The target is a bacterial protein known as Halobacterial output domain-containing protein.

Target sequence: MPEERIRCYTPTPGKQPTTIHLWKYMAVRDAILQVVPKEPPGIEAQDLPGLVAAQLSEETLGNLGSVPWYTTTVRLHMEVDGELVRVAGLMPQHIIRGE

Starting minibinder: QSKKKLKKFLKKYYKQKKENKNMIKSLKKKLKAIKKKGKSKAAKKLIEQIEEEIQGAKLAIDELEDDIEEALKMLKKQ

Modelled complex:
Amino acid sequence: MPEERIRCYTPTPGKQPTTIHLWKYMAVRDAILQVVPKEPPGIEAQDLPGLVAAQLSEETLGNLGSVPWYTTTVRLHMEVDGELVRVAGLMPQHIIRGE
Amino acid sequence: QSKKKLKKFLKKYYKQKKENKNMIKSLKKKLKAIKKKGKSKAAKKLIEQIEEEIQGAKLAIDELEDDIEEALKMLKKQ
Repeated sequence: MPEERIRCYTPTPGKQPTTIHLWKYMAVRDAILQVVPKEPPGIEAQDLPGLVAAQLSEETLGNLGSVPWYTTTVRLHMEVDGELVRVAGLMPQHIIRGE
Repeated sequence: QSKKKLKKFLKKYYKQKKENKNMIKSLKKKLKAIKKKGKSKAAKKLIEQIEEEIQGAKLAIDELEDDIEEALKMLKKQ
């Protein structure tokens, strides 16, 4: 259902969640899973919006809104869920898929 | 991570943070101007796009602040 929404949290305590349409969450999540490897060093978190944009169809991109904002919002919630993990000790920040 | 490399990253992060703050200021001016000119369907869509861009820049600043804090912690351990 295009009206269904999901509350996206962040790993930072005390920050307020952001509510987005579920179809936007699922589309961006699927794109993230296609581009983020399981093996360290993973990818730089700052590179993710461009990689997600390359994965999404033109139709999705036209209806999504801000790719950087939705990508970061979804990524942070995936970190809370354990689907993405930050790689310790790397600067700039890198991410890999969790188990 | 060498001490020299960490300081280079910090300089880059502070620069990027300033750039995002400047972009927010510019976008807010643009948003105010558009809101004054009307409530057309095109204006409403542009307003929404600009508001999302502002939120994206704010989120980028939040992440840069986290990266700066982490880099400072790593410098203290060395």

Every structure and outcome here comes from computation, with no affinity measured.

Does mutating the binder's glutamate 52 to aspartate increase binding, decrease it or leave it unchanged? The prediction is essentially unchanged. Glu52, in the binder's second helix, rests against the target's Tyr70. Aspartate keeps the charge on a shorter side chain and only grazes Tyr70 and neighbouring Trp69, so the original contact seems to matter little in this pose. The starting design remains the incumbent, the best so far.

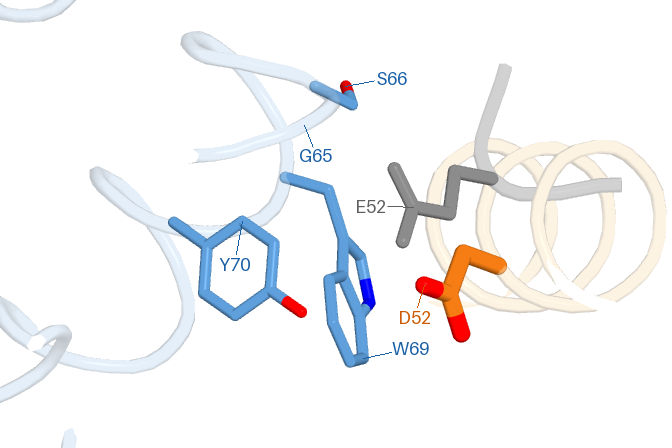
Glutamate 52 to aspartate near the target's Trp69 and Tyr70, with the old side chain gray, the new one orange and target residues blue. Only one of the repeated predictions is pictured each time, with dashes for its possible hydrogen bonds; the text follows the consensus of the predictions, so the two can differ.

What is the expected outcome of glutamine 1 to asparagine? Probably much the same binding. Gln1, on the binder's opening loop, lies against the target's Met91, while the shorter asparagine finds no lasting contact. Chain ends are often mobile, which may be why the loss goes unnoticed. The incumbent stays.

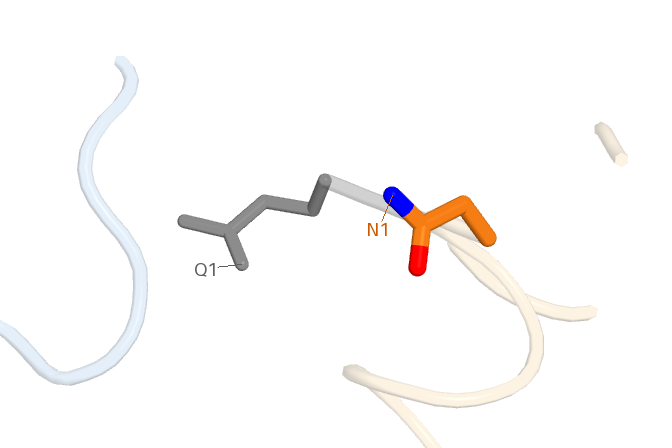
Glutamine 1 to asparagine, with the old binder overlaid on the new pose and no target residue near enough to draw.

Is the glutamate 52 to glutamine mutant going to bind worse? No, about equally, by prediction. Glutamine keeps the length but drops the charge, and merely brushes the target's Gly65, Ser66, Trp69 and Tyr70. Elsewhere, the binder's Asp67 meets the target's Gln93. The charge at position 52 appears dispensable in this pose, and the mutant is set aside.

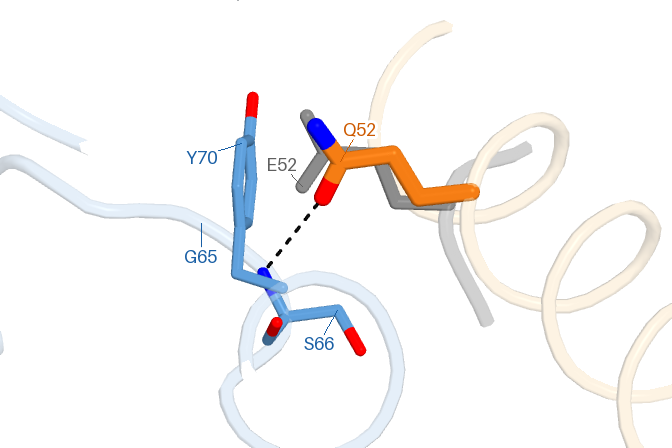
Glutamate 52 to glutamine beside the target's Gly65, Ser66 and Tyr70.

Which way does binding move with leucine 59 to phenylalanine plus methionine 74 to leucine? In the model, it stays roughly flat. Both sit in the second helix. Leu59 touches the target's Thr72, whereas the larger ring reaches Thr10, Thr18 and Thr73. Leu74 largely gives up methionine's contact with the target's Met91. The effects could cancel or both be negligible, and neither mutation is kept.

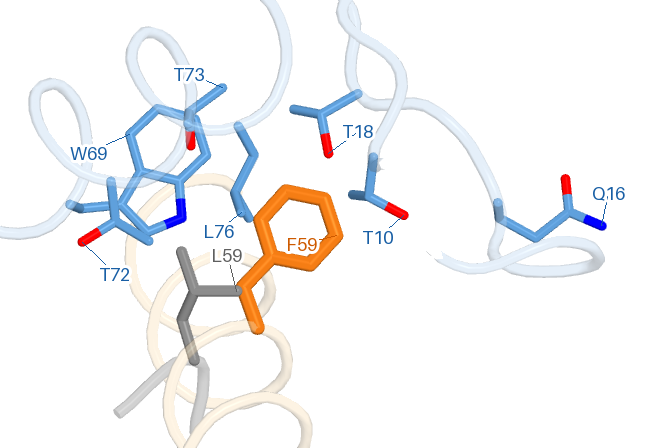
Leucine 59 to phenylalanine among the target's Thr10, Thr18, Thr72 and Thr73.

How should we classify glutamine 1 to histidine together with leucine 59 to histidine? Predicted binding decreases. The original residues touch the target's Met91 and Thr72 respectively, but the mutant cannot be placed on the target with confidence. Histidine is much more polar than leucine, yet without reliable contacts or separate mutants, neither change can be blamed. Both are dropped.

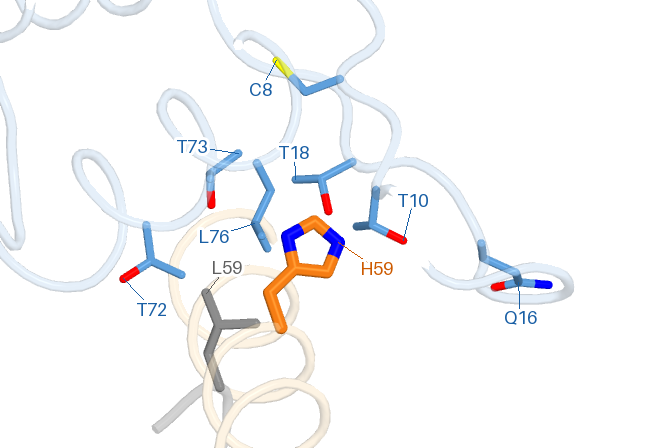
Leucine 59 to histidine, shown with the target's Thr10, Thr18, Thr72, Thr73 and Leu76.

What should we expect from leucine 59 to tyrosine? Probably no real change in predicted binding. Tyrosine keeps leucine's contact with the target's Thr72 and extends to Trp69 and Leu76. There is evidently room for a ring, but covering more surface brings no clear benefit, and the incumbent holds.

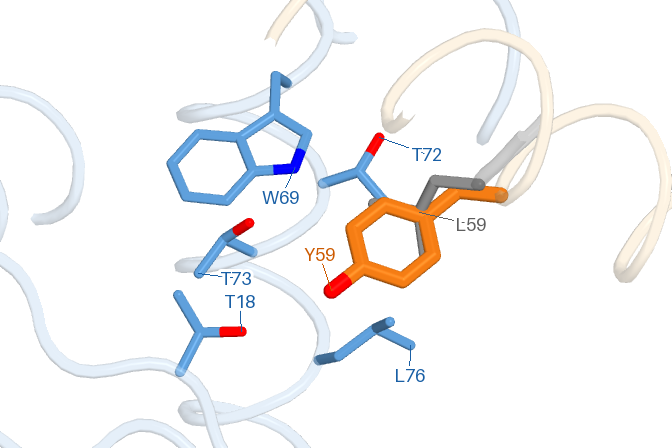
Leucine 59 to tyrosine next to the target's Trp69, Thr72 and Leu76.

Will glutamate 63 to isoleucine make binding worse? No, it is computed to be about equal. Glu63, in the second helix, forms a salt bridge with the target's Arg75. Isoleucine cannot pair with a charge and leans on the target's Thr72 instead, perhaps making up the difference. The glutamate stays.

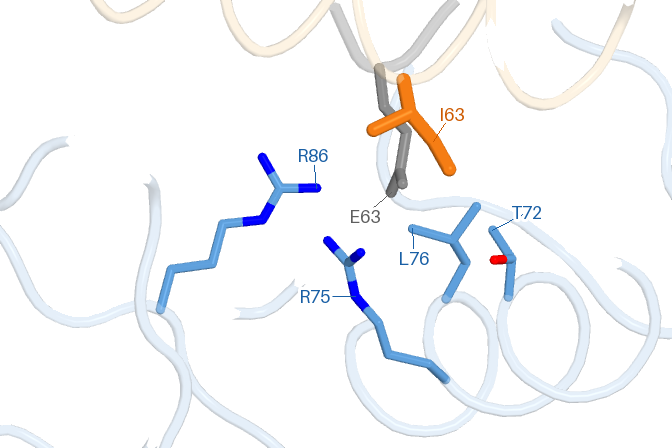
Glutamate 63 to isoleucine near the target's Thr72 and Arg75.

In which direction does binding go with asparagine 20 to serine and glycine 56 to alanine? Sharply upward, in the prediction. Asn20, in the first helix, has no stable target contact, but serine both touches and hydrogen-bonds to the target's Trp69. Across in the second helix, Gly56 only skims Trp69, while alanine sits against that ring and the target's Tyr70.

The interface rearranges around them. The binder's Met23 joins in at Trp69, its Lys12 pairs with the target's Asp47, and its Tyr13 moves from the target's Met91 to Gln46. Small side chains plausibly let both helices close around the tryptophan, and alanine also favors a helix more than glycine does. The credit cannot be divided between the mutations, and both enter the new incumbent.

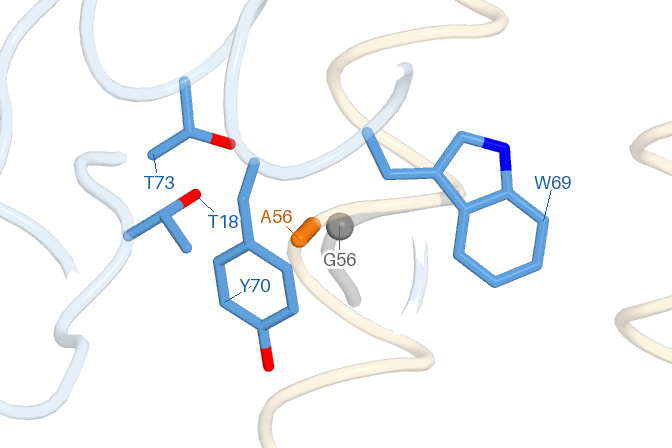
Glycine 56 to alanine by the target's Trp69 and Tyr70, with the old binder overlaid on the new pose.

Is binding increased, decreased or unchanged by glutamate 63 to tryptophan? Greatly decreased, according to the model. In the new incumbent, Glu63 pairs with the target's Arg75 and Arg86 while touching Thr72 and Leu76. Tryptophan spreads as far as the target's Thr12 and Lys15 but forms no salt bridge. The binder's Gln1 gains contact with the target's Met91 as its Phe9 lets go.

Isoleucine was tolerated here in the starting design, so the penalty may reflect the ring's bulk, or a glutamate that matters more now that it also reaches Arg86. The mutant is discarded.

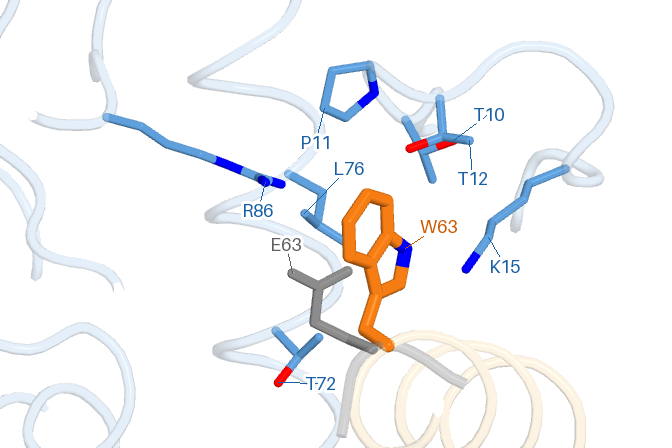
Glutamate 63 to tryptophan among the target's Thr12, Lys15, Thr72, Leu76 and Arg86.

What is the likely outcome of phenylalanine 9 to tyrosine? Predicted binding is about unchanged. Phe9, in the first helix, lies on the target's Met91 and Pro92. Tyrosine keeps Pro92 and adds a hydrogen bond to the target's Glu44, but leaves Met91, and the binder's Lys12 loses its salt bridge to Asp47. It looks like an even trade, and Phe9 remains.

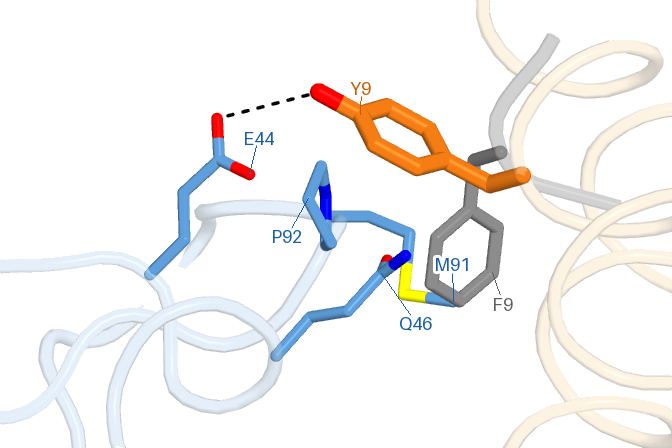
Phenylalanine 9 to tyrosine beside the target's Glu44, Met91 and Pro92.

Is the leucine 59 to valine mutant going to bind worse? No, it is predicted to bind better, and it becomes the incumbent. Leu59 now presses on the target's Thr10, Thr73 and Leu76, whereas valine makes only glancing contact with Thr18, Thr73 and Leu76. The binder's Phe9 also comes off the target's Met91. These contacts do not explain the gain. Since larger rings brought no benefit earlier, extensive packing here may simply be unnecessary.

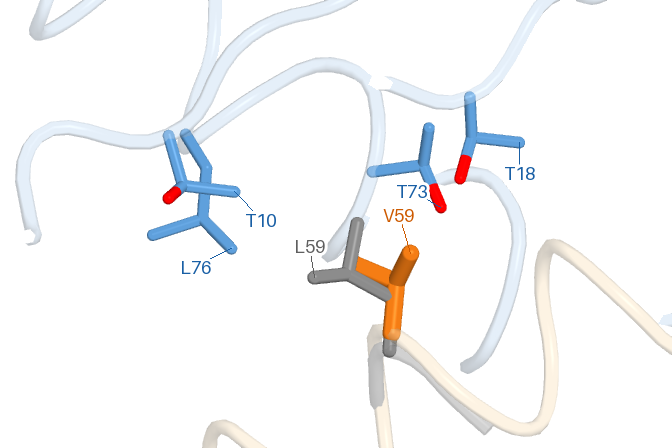
Leucine 59 to valine near the target's Thr10, Thr18, Thr73 and Leu76.

Where does binding go with serine 20 to arginine? Steeply downward, by prediction. Serine nestles against the target's Trp69 and hydrogen-bonds to it, while arginine finds no steady partner. The pose shifts: the binder's Met23 and Leu27 leave Trp69, and its Tyr13 slips from the target's Gln46 back to Met91. As asparagine also failed to engage, this spot seems to suit a very small polar residue. Ser20 stays.

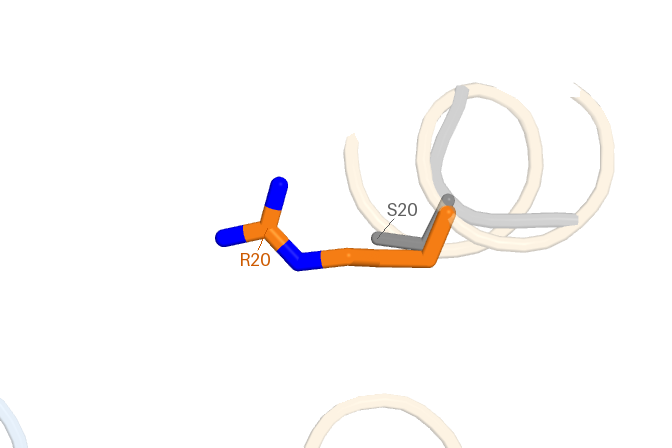
Serine 20 to arginine, with the old binder overlaid on the new pose and no target residue within drawing range.

How does glutamate 53 to arginine rate: stronger binding, weaker or the same? Far weaker, in the model. Glu53, in the second helix, lies against the target's Gly65 and Trp69 and hydrogen-bonds to the backbone of Ser66. Arginine holds none of these, and the binder shifts, pulling its Ser20 off Trp69. A carboxylate can accept a backbone hydrogen bond where arginine's side chain cannot, so an anchor has probably been lost. The incumbent stands.

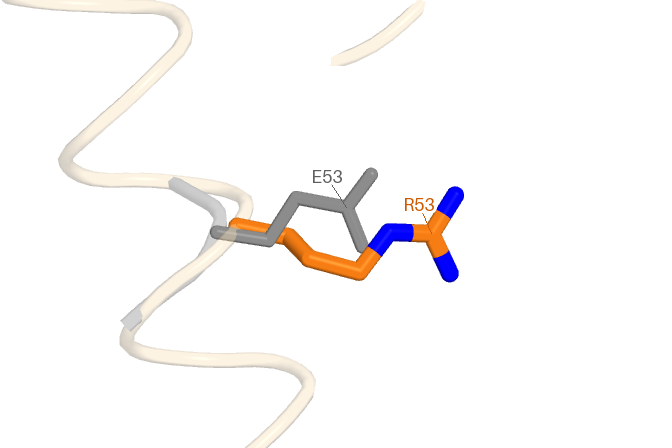
Glutamate 53 to arginine, with the old binder superimposed on the new pose and no target residue close enough to show.

What is the expected outcome of glutamate 52 to glutamine on the present incumbent? Probably diminished binding. Glu52 now touches the target's Ile20 and Tyr70, hydrogen-bonds to His21 and Tyr70, and forms a salt bridge with Lys24. Glutamine keeps the packing and the bonds to His21 but loses the salt bridge and the bond to Tyr70, which the binder's Glu53 picks up. The same mutation was neutral in the starting design, suggesting that the charge counts only once it has a partner. Glu52 is retained.

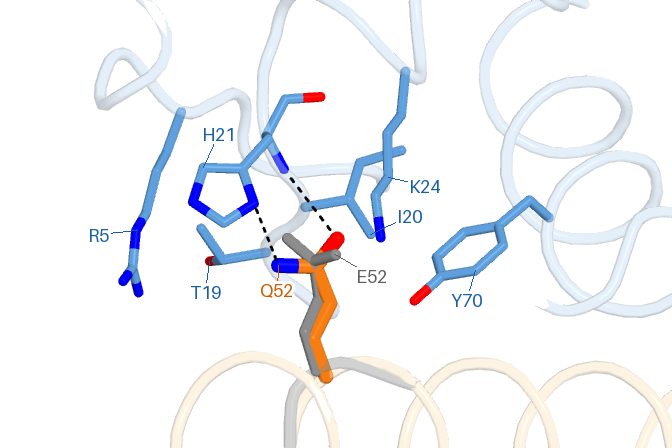
Glutamate 52 to glutamine among the target's Ile20, His21, Lys24 and Tyr70.

Does glutamate 52 to glutamine combined with alanine 71 to asparagine bind worse? Yes, the prediction is far worse. Gln52 again gives up the salt bridge, though it now hydrogen-bonds to the target's Lys24. Late in the second helix, Ala71 scarcely reaches the target's Met91, while asparagine lies against it. The drop exceeds that of Gln52 alone, so asparagine seems to add a cost, perhaps by putting a polar, helix-unfriendly residue on a greasy surface. Neither mutation is kept.

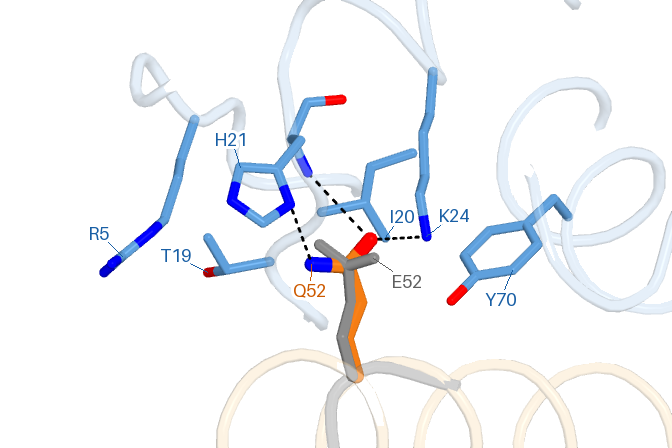
Glutamate 52 to glutamine, drawn with the target's Arg5, Ile20, His21, Lys24 and Tyr70.

Which way does alanine 57 to methionine push binding? A long way down, as computed. Both side chains touch the target's Trp69 from the second helix, but with methionine present the binder's Ser20 loses its hydrogen bond to that ring. The longer side chain probably crowds a close fit, and renewed contact between the binder's Phe9 and the target's Met91 does not compensate. Ala57 stays.

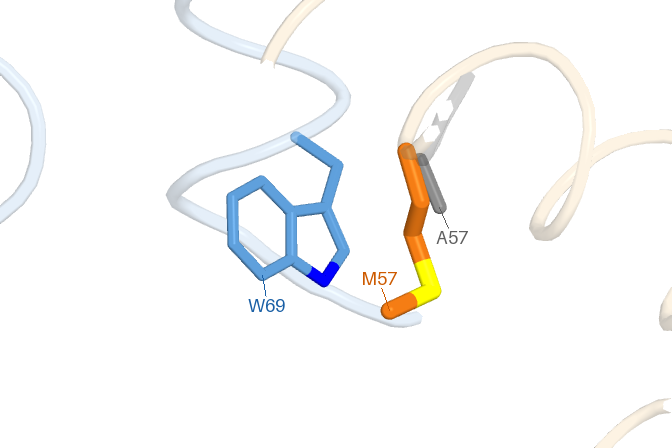
Alanine 57 to methionine against the target's Trp69.

Does alanine 71 to leucine raise binding, lower it or leave it alone? It raises predicted binding, giving a new incumbent. Where alanine hardly reaches the target's Met91, leucine settles onto both Met91 and Pro92. The binder's Lys12 also gains a salt bridge with the target's Glu44, and its Ile24 meets Trp69. Asparagine reached Met91 too, so the benefit likely depends on matching this hydrophobic patch with a nonpolar side chain.

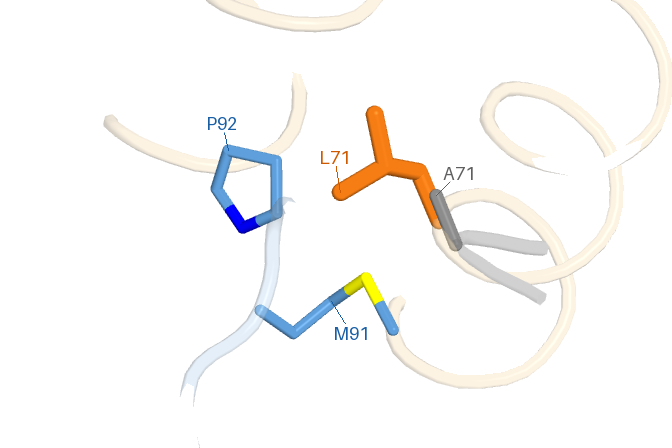
Alanine 71 to leucine beside the target's Met91 and Pro92.

What can we expect from glutamine 55 to alanine with alanine 60 to tyrosine? Probably unchanged binding. Both lie in the second helix, and position 55 only grazes the target's Thr18 either way. Tyr60 keeps alanine's contacts with the target's Trp69 and Thr72 and adds Pro68, while the binder's Glu63 gains a hydrogen bond to the target's Gln93. The ring seems to fit, but the pair offers no clear advantage and is not adopted.

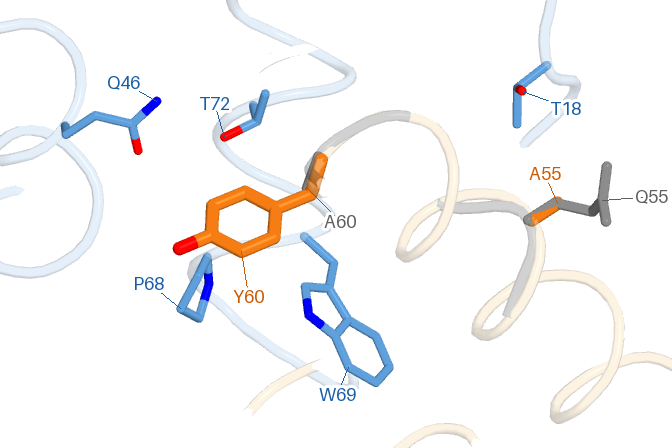
Alanine 60 to tyrosine and glutamine 55 to alanine, with the target's Thr18, Pro68, Trp69 and Thr72.

The best design overall carries asparagine 20 to serine, glycine 56 to alanine, leucine 59 to valine and alanine 71 to leucine. It is predicted to bind far better than the starting design, with a confidently modelled interface.

Final sequence: QSKKKLKKFLKKYYKQKKESKNMIKSLKKKLKAIKKKGKSKAAKKLIEQIEEEIQAAKVAIDELEDDIEELLKMLKKQ

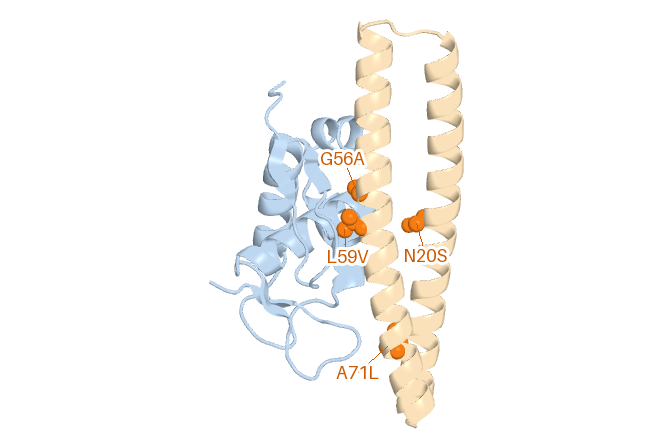
The final complex, with the target pale blue, the binder pale orange and the side chains that differ from the start as orange spheres.

The predictions favor a binder that wraps the target's Trp69 closely. Small residues do the near work, with the binder's Ser20 supplying a hydrogen bond and Ala56 and Ala57 lying against the ring, while Met23, Ile24 and Leu27 add hydrophobic cover. At the target's Met91 and Pro92, they favor a nonpolar side chain such as leucine at binder position 71. At position 59, valine is preferred to leucine despite its lighter contact.

Around this core, the models favor glutamate at binder position 52 for the target's Arg5, His21, Lys24 and Tyr70, at 53 for the backbone of Ser66, and at 63 for Arg75 and Arg86. They argue against long side chains at 20 and 57, arginine at 53, tryptophan at 63 and probably asparagine at 71. Extra aromatic contact alone brings no predicted gain, and a position that looks indifferent in one pose deserves another look once the interface has moved.